Fitting an antibody to the charged strands of a DUF3301 protein

A lone tyrosine stands among the arginines of this site on a DUF3301 domain-containing protein from Gammaproteobacteria. The site consists mostly of beta strands, mixing charged and nonpolar side chains, with a helix alongside.

The target sequence is: MNDPASSVIPALLLLGAVGLWWHASTQALDRARQVARNFCHRQRWQLLDQTVSIQSTYARRGGYGLELVRRYRFDFCPDGSSRMPGGVLMRGGRPLRIWADGPDGKVVEELT

The starting binder, an antibody Fv, is: VH: EVQLQESGPSLVKPSQTLSLTCSVTGVSVTESFWNWIRKFPGNKFEYMGYIDEDGDTDYNPSLKSRISFTRDTSKNQFYLKLNSVTTEDTATYYCAIDQGTIWGAGTTVTVSS VL: DVVMTQSPVSLPVSLGDQASISCRSSQSLLGSNGKNSLHWFLQKPGQSPKLLIYKASNRASGVPDRFSGSGSGTDFTFKISRVEAEDLGVYFCFQGLYVPFTFGGGTKLEIK

Structure prediction before any mutation:
């Protein structure tokens, strides 16, 4: 028995799942941007906000089932004239590690 | 739980390439930050560099021209290659997870004619 | 490179004594998150290094309460409240903030 209503319910569930995934991804990007901005601000560096982008995503088993681990890259300006790269590793909404090619050398901060 | 084991030759001739393997159990090599560290005679440690979760590497500038790290995710191993070795590269080589949470047992490599 | 200066080089003690080891860095190890990337390791003869203290003051899993760490910025102290025979070996401080990461010269803890 394949009627139009039985096809609509699976399609609506798929659209809902895609929407939830999109919302979660957008929230994660916003959190990563905020972490990168705070990191740069504390060192008197200016984050180039529009450069924050996802580099990779993978799932890892956590205490509550699957957790997504996302790696972001960003660029920042330490002195008003140069552009240097950095990155942040996020587990859900928590930062695990942040790194940057700073003017005094490359830094790596474990945040857990 | 997490265990690391170094393997490779114990003797290498000068000018050759030293190749070492770190075999990992208890966690995937793609899920952590992996280091190579060596200890010279006289208890001096030198950090050699890391390979991260995405396979990106960063090396000690003193070694950058001669060193490379790679990994094999299917074997759950990561590797050290050190080119053009001299007797000054004689050391015990360790692999380690993260910032030294767990170290391998170490492997002693002698560079001698 | 960040220079890590560790003292003393040798520390003879009697069992049950307090032991204290100093580590000083040429640059501040205080990260943007307010935590210090300074760790303490013990290497016993014939063994690989074991982590004792991470981020200046946190005991690693399975490390007895008699081990402690303190300090911030450039000056750090490691203490053993009551030395036991199993504590003998060489202690190293390690900075994990600036690449390349660097080690102190080591302190040999030995029975007098």
């Amino acid at each position: 028995m394949n009627d139009p209503a039985s096809s609509v319910i699976p399609a609506l569930l798929l659209l809902g799942a895609v929407g939830l995934w999109w919302h979660a991804s957008t929230q994660a990007l916003d959190r990563a941007r905020q972490v990168a901005r705070n990191f740069c601000h504390r060192q008197r560096w200016q984050l180039l906000d529009q450069t924050v982008s996802i580099q990779s995503t993978y799932a890892r088993r956590g205490g509550y089932g699957l957790e997504l681990v996302r790696r972001y890259r960003f660029d920042f300006c330490p002195d008003g004239s140069s552009r240097m790269p950095g990155g942040v590793l996020m587990r859900g909404g928590r930062p695990l590690r942040i790194w940057a090619d700073g003017p005094d050398g490359k830094v790596v901060e474990e945040l857990t | 739980e997490v265990q690391l084991q170094e393997s490779g030759p114990s003797l290498v001739k000068p000018s050759q390439t030293l190749s070492l393997t770190c075999s990992v159990t208890g966690v995937s090599v793609t899920e952590s930050f992996w280091n190579w560290i060596r200890k010279f005679p006289g208890n001096k440690f030198e950090y050699m560099g890391y390979i991260d979760e995405d396979g990106d590497t960063d090396y000690n500038p003193s070694l950058k021209s001669r060193i490379s790290f790679t990994r094999d995710t299917s074997k759950n191993q990561f590797y050290l290659k050190l080119n053009s070795v001299t007797t000054e590269d004689t050391a015990t080589y360790y692999c380690a997870i993260d910032q030294g949470t767990i170290w391998g047992a170490g492997t002693t490599v002698t560079v001698s004619s | 490179d960040v220079v890590m200066t560790q003292s003393p080089v040798s520390l003879p003690v009697s069992l049950g004594d307090q032991a204290s080891i100093s580590c000083r860095s040429s640059q501040s190890l205080l990260g943007s998150n307010g935590k210090n990337s300074l760790h303490w390791f013990l290497q016993k003869p014939g063994q690989s290094p074991k982590l004792l203290i991470y981020k200046a003051s946190n005991r690693a899993s399975g490390v007895p309460d008699r081990f402690s760490g303190s300090g911030s910025g450039t000056d750090f102290t490691f203490k053993i409240s009551r030395v036991e025979a199993e504590d003998l070996g060489v202690y190293f401080c390690f900075q994990g903030l600036y690449v390349p990461f660097t080690f102190g010269g080591g302190t040999k803890l030995e029975i007098k």

Binder residues are marked HC for the heavy chain or LC for the light chain, and unmarked residues belong to the target. Numbering runs sequentially along each chain and follows no antibody scheme. Every structure and every effect on binding described here comes from computation, not from experiment.

1. The first candidate combines HC D98N, LC S32N and LC V99T. HC Asp98 only grazes Arg97, LC Ser32 rests against Phe39 and hydrogen-bonds to Arg42 and Glu109, and LC Val99 lies against Lys106, backbone bonded to backbone. The result is a large predicted loss, so the starting design remains the running best. LC Asn32 gives up Phe39 and the bond to Arg42, while LC Thr99 keeps only its backbone bond. Either change could matter, but the three edits cannot be separated.

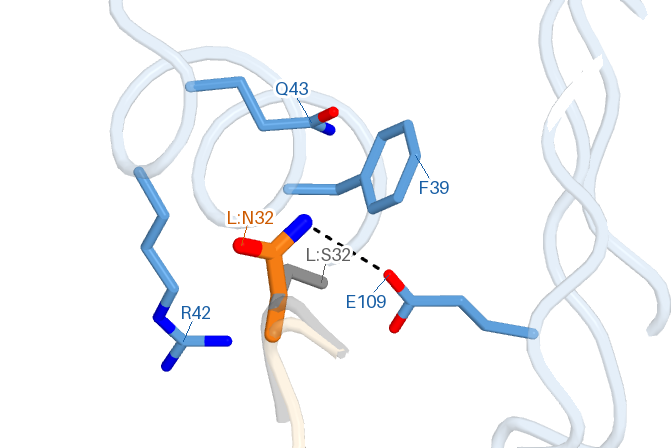
LC S32N, with the old side chain in gray, the new one in orange, and target Phe39, Arg42, Gln43 and Glu109 in blue. The close-ups each come from a single predicted structure, whose polar contacts are dashed; only those that persist from model to model count as bonds in the text.

2. HC D58F replaces an aspartate that forms a salt bridge with Lys106. Predicted binding is about the same, and the edit is dropped. The ring hardly reaches the lysine, which suggests that the bridge contributes little, as is common for ion pairs exposed to water.

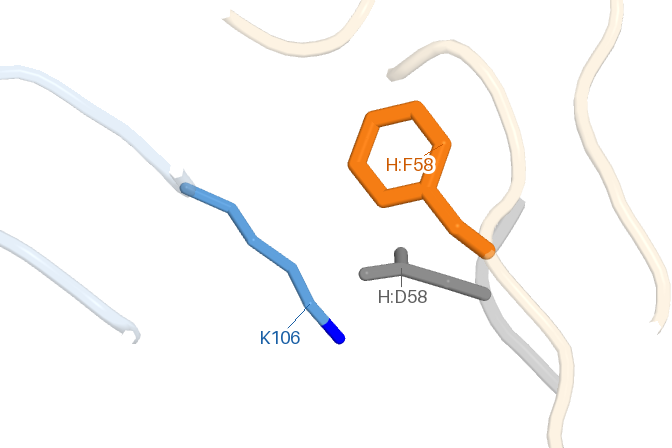
HC D58F beside target Lys106.

3. HC D54P puts proline in CDR-H2, where the aspartate hydrogen-bonds to Ser56 and pairs with Arg71. A predicted gain makes this the running best. The proline sits against Leu89, and contacts shift elsewhere: HC Thr30 meets Tyr58 and HC Glu31 gains a backbone bond with Arg91, while some contacts with Glu110 and Leu111 disappear. A nonpolar residue probably suits the surface around Leu89 better than a carboxylate does.

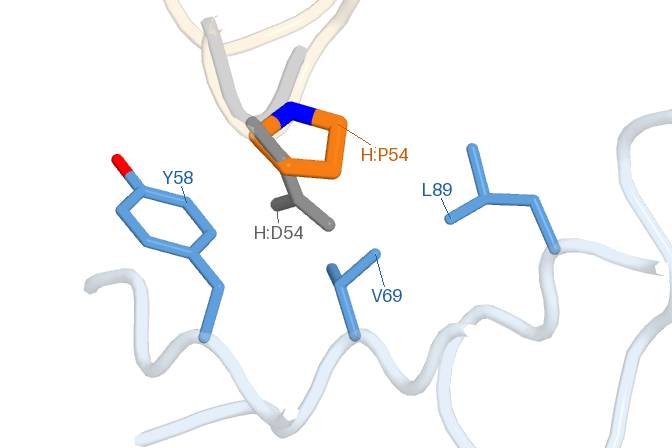
HC D54P near target Tyr58, Val69 and Leu89, with the old binder overlaid on the new pose.

4. HC P54F exchanges that proline, and its contact with Leu89, for a large aromatic side chain. There is no appreciable predicted change, and proline stays. Phenylalanine spreads across Ser56, Thr57, Tyr58, Val69, Arg71 and Leu89, but CDR-L3 loses contacts with Asp104, Gly105 and Val107. Extra packing in one place may be offset in another.

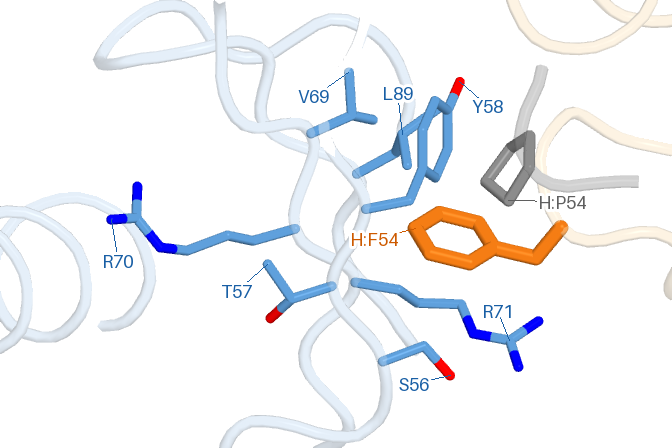
HC P54F among target Ser56, Thr57, Tyr58, Val69, Arg71 and Leu89.

5. In the running best, HC Asp56 lies against Arg71 and forms a salt bridge with it. HC D56V leaves the prediction essentially level and is not kept. Valine still touches the arginine, so the charge seems dispensable, perhaps because HC Asp52 also pairs with Arg71.

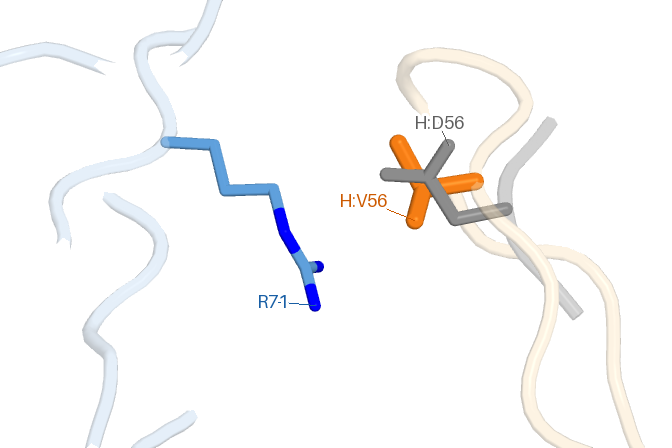
HC D56V beside target Arg71.

6. This candidate joins HC E53F, LC Q27Y and LC S32E. HC Glu53 touches Leu89 and pairs with Arg97, LC Gln27 skims Asp104, and LC Ser32 sits between the helix and Glu109. A large predicted loss follows, and the edits are discarded. The complex cannot be modelled reliably, so there are no new contacts to interpret. Removing the Arg97 bridge and placing an acid beside Glu109 are both plausible causes.

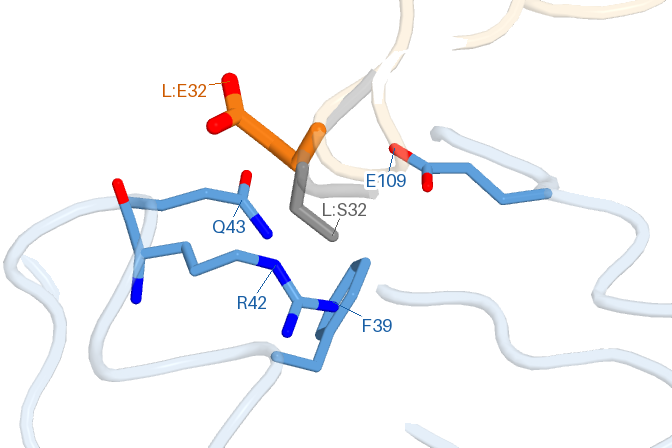
LC S32E with target Phe39, Arg42, Gln43 and Glu109.

7. LC S32T adds a methyl group to the serine that contacts Phe39, Arg42, Gln43 and Glu109. Neither gain nor loss is predicted, and serine remains. Threonine preserves the hydrogen bonds to Arg42 and Glu109, suggesting that either small hydroxyl side chain fits here.

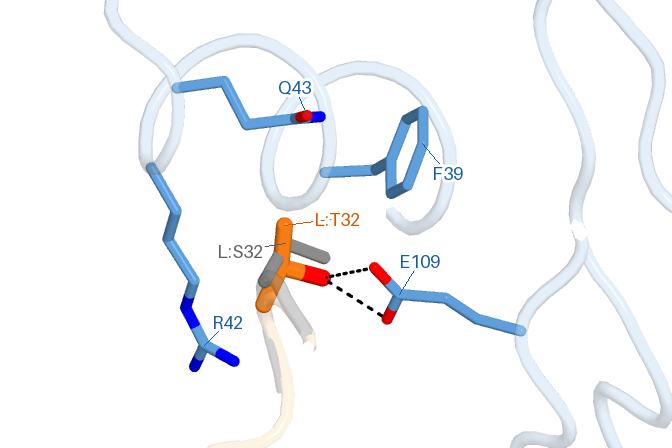
LC S32T amid target Phe39, Arg42, Gln43 and Glu109.

8. HC D56S and HC D58N neutralize the aspartates paired with Arg71 and Lys106, while LC S32R replaces the serine bonded to Glu109. Together they bring a large predicted loss and are set aside. Both salt bridges vanish, and LC Arg32 loses Phe39 and the side-chain bond to Glu109. Each aspartate has proved replaceable alone, so suspicion falls on the bulky new cation beside Arg42, although losing both bridges at once may also cost something.

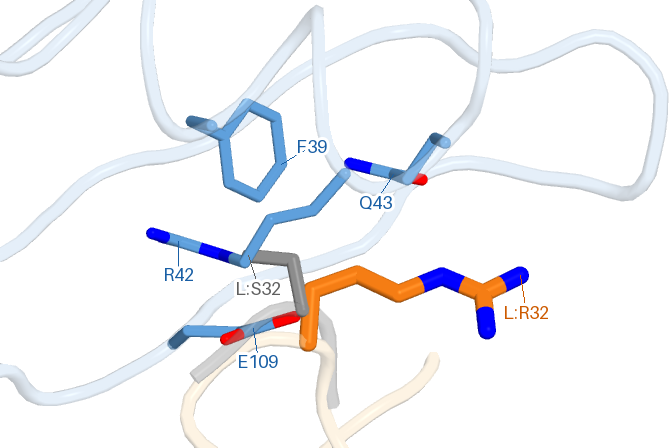
LC S32R near target Phe39, Arg42, Gln43 and Glu109.

9. HC D98E lengthens an acidic CDR-H3 side chain that has no persistent contact with the target. The candidate shows a predicted gain and becomes the running best. The glutamate has no lasting contact either. Elsewhere, HC Glu53 reaches Leu96 and HC Pro54 reaches Tyr58 and Val69, while CDR-L1 loses some contact with Arg42 and Glu110. An indirect adjustment of the fit is possible, but the contacts do not settle the cause.

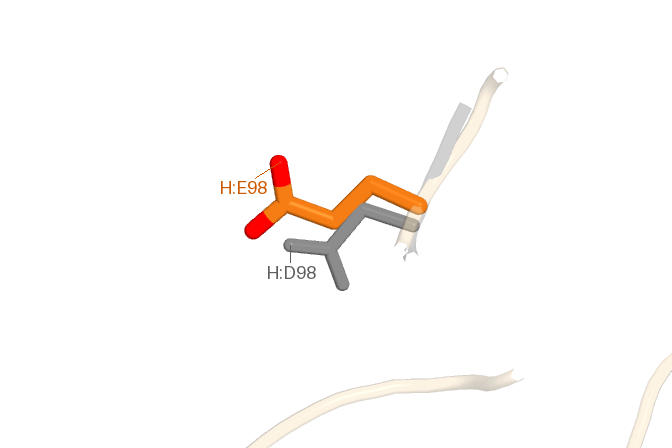
HC D98E, with no target residue near enough to be drawn.

10. HC T30S, HC F33L and LC F101Y come together. HC Thr30 touches Tyr58, HC Phe33 lies across Arg97 and Glu110, and LC Phe101 rests on Val108. The outcome is a predicted loss, and none is retained. HC Ser30 and LC Tyr101 now only brush their partners, and HC Leu33 keeps Arg97 alone. HC Glu98 pairs with Arg97 but also approaches the like-charged Glu110. Thinner packing is a likely cause, though no single edit can be blamed.

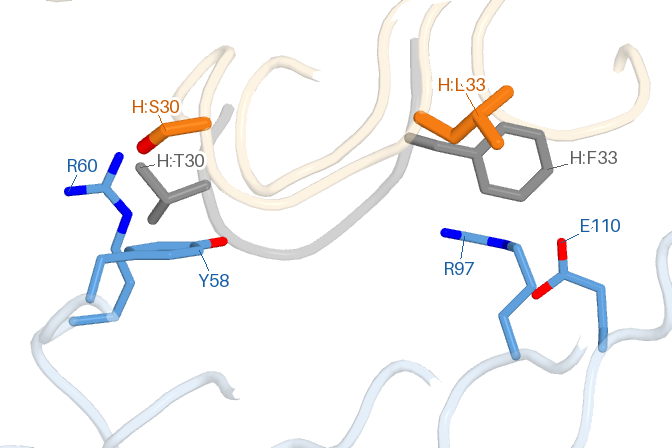
HC T30S and HC F33L with target Tyr58, Arg60, Arg97 and Glu110.

11. LC V99M alters the residue that lies against Lys106 and bonds to its backbone. Predicted binding holds steady, so valine stays. Methionine makes the same contacts, as might be expected where the hydrogen bond uses only main-chain atoms.

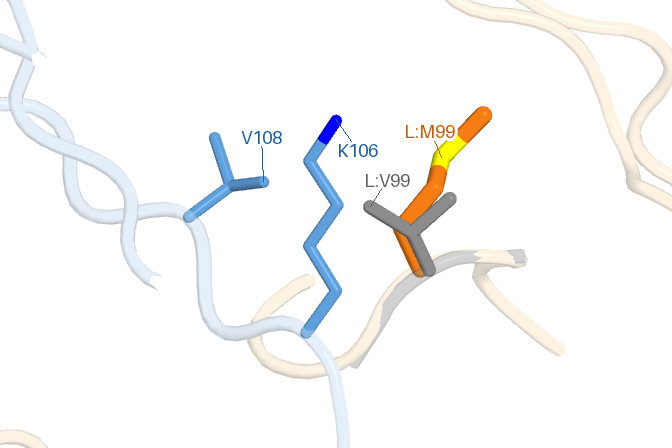
LC V99M beside target Lys106 and Val108.

12. The next candidate carries HC T30E, HC D58V and LC L97Y. HC Thr30 touches Tyr58, HC Asp58 pairs with Lys106, and LC Leu97 contacts Val107 and Glu109 while bonding to the Val108 backbone. With a predicted gain, all three edits enter the running best. HC Glu30 hydrogen-bonds to Tyr58 and forms a salt bridge with Arg60, and the framework residue HC Arg71 also bonds to Tyr58. LC Tyr97 keeps the leucine's contacts and adds hydrogen bonds to Gln43 and Glu109, whereas HC Val58 scarcely meets Lys106. The new polar contacts probably outweigh an expendable bridge, but their separate shares are unknown.

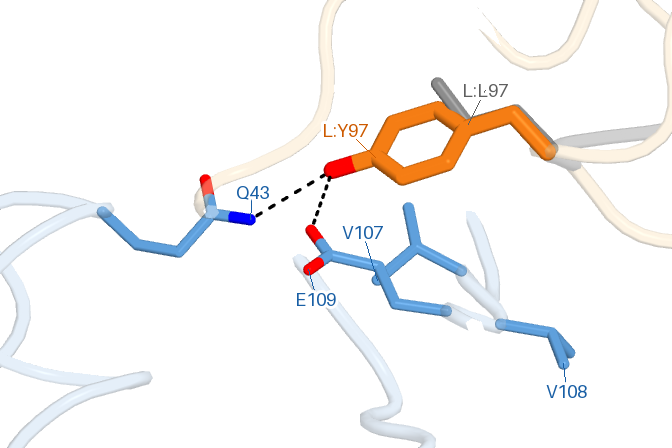
LC L97Y with target Gln43, Val107, Val108 and Glu109.

13. HC F33Y adds a hydroxyl to the ring lying across Arg97 and Glu110. The prediction barely moves, and phenylalanine is kept. Tyrosine retains the packing and adds a hydrogen bond to Glu110, which may only repay the cost of taking both groups out of water.

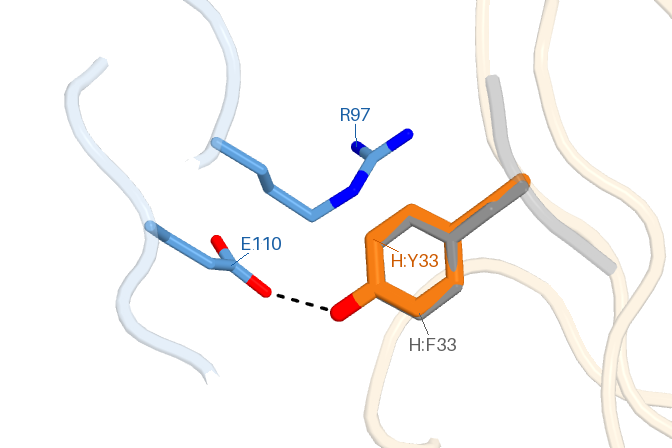
HC F33Y beside target Arg97 and Glu110.

14. HC Y50F removes the hydroxyl from a tyrosine that bonds to Lys106 in the starting design but now merely grazes Arg97 and Val108. The predicted effect is neutral, and the edit is not adopted. Phenylalanine makes only glancing contact with Arg97, so the hydroxyl appears to matter little in this pose.

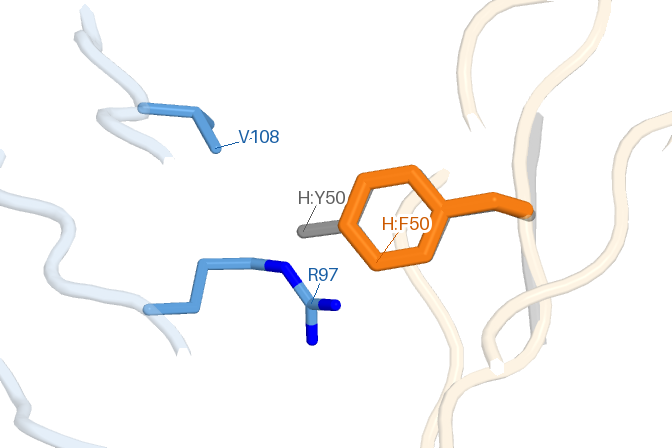
HC Y50F near target Arg97 and Val108.

15. HC F33E puts an acid in place of the ring against Arg97 and Glu110. This gives a predicted loss, and the running best stands. The glutamate forms a salt bridge with Arg97, but both it and HC Glu98 lie close to Glu110, and contacts around Tyr58 and Arg60 are lost. Charge repulsion and the missing ring probably outweigh the new bridge.

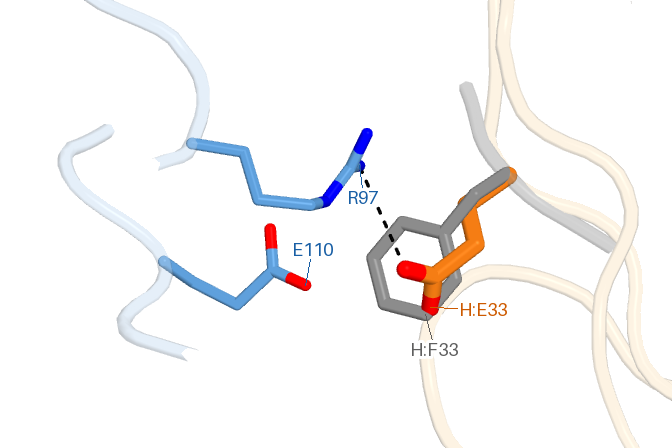
HC F33E beside target Arg97 and Glu110.

16. HC D56Q substitutes a neutral amide for the aspartate paired with Arg71. Predicted binding is effectively unchanged, and aspartate remains. Like valine earlier, glutamine touches the arginine without a salt bridge, again implying that this charge is optional.

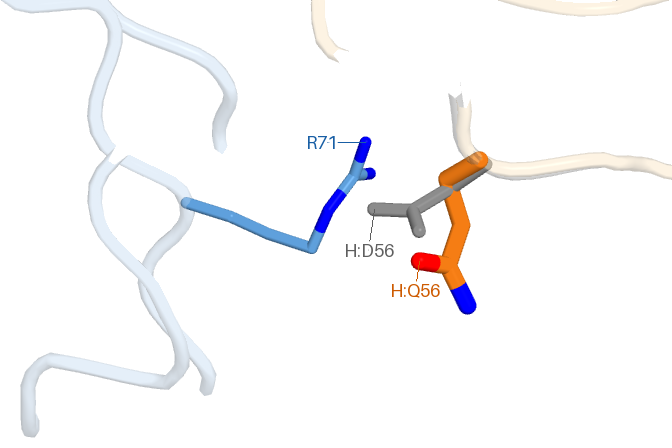
HC D56Q next to target Arg71.

The best design overall is candidate 12, which carries HC T30E, HC D54P, HC D58V, HC D98E and LC L97Y and shows a large predicted gain over the start.

Its sequence is: VH: EVQLQESGPSLVKPSQTLSLTCSVTGVSVEESFWNWIRKFPGNKFEYMGYIDEPGDTVYNPSLKSRISFTRDTSKNQFYLKLNSVTTEDTATYYCAIEQGTIWGAGTTVTVSS VL: DVVMTQSPVSLPVSLGDQASISCRSSQSLLGSNGKNSLHWFLQKPGQSPKLLIYKASNRASGVPDRFSGSGSGTDFTFKISRVEAEDLGVYFCFQGYYVPFTFGGGTKLEIK

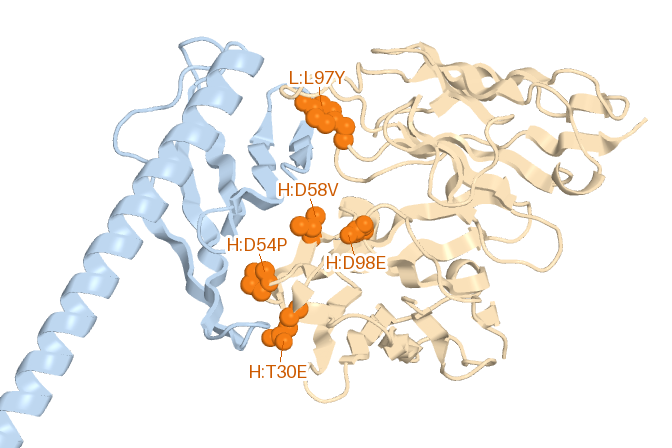
The whole final complex, with the target in pale blue, the binder in pale orange and the side chains that differ from the start as orange spheres.

On the heavy chain, the predictions favor acids facing the target's arginines: HC Glu30 and HC Glu31 at Arg60, HC Asp52 at Arg71, and HC Glu53 at Arg97. They also favor a nonpolar residue at HC 54, against Tyr58, Val69 and Leu89, and an aromatic ring at HC 33, across Arg97 and Glu110. Glutamate is preferred to aspartate at HC 98 for unclear reasons, while the charge at either HC 56 or HC 58 can be spared.

On the light chain, the favored design bonds to the backbone of Val108 and Lys106 through LC 97 and LC 99. LC Tyr97 also reaches Gln43 and Glu109, LC Tyr98 and LC Phe101 cover Val107 and Val108, and serine or threonine at LC 32 fits between the helix and Glu109. The predictions argue against an acid at HC 33 and, less directly because those edits came in combinations, against larger or charged residues at LC 32. On a surface with opposite charges so close together, a new side chain has to suit its partner's neighbors as well as the partner itself.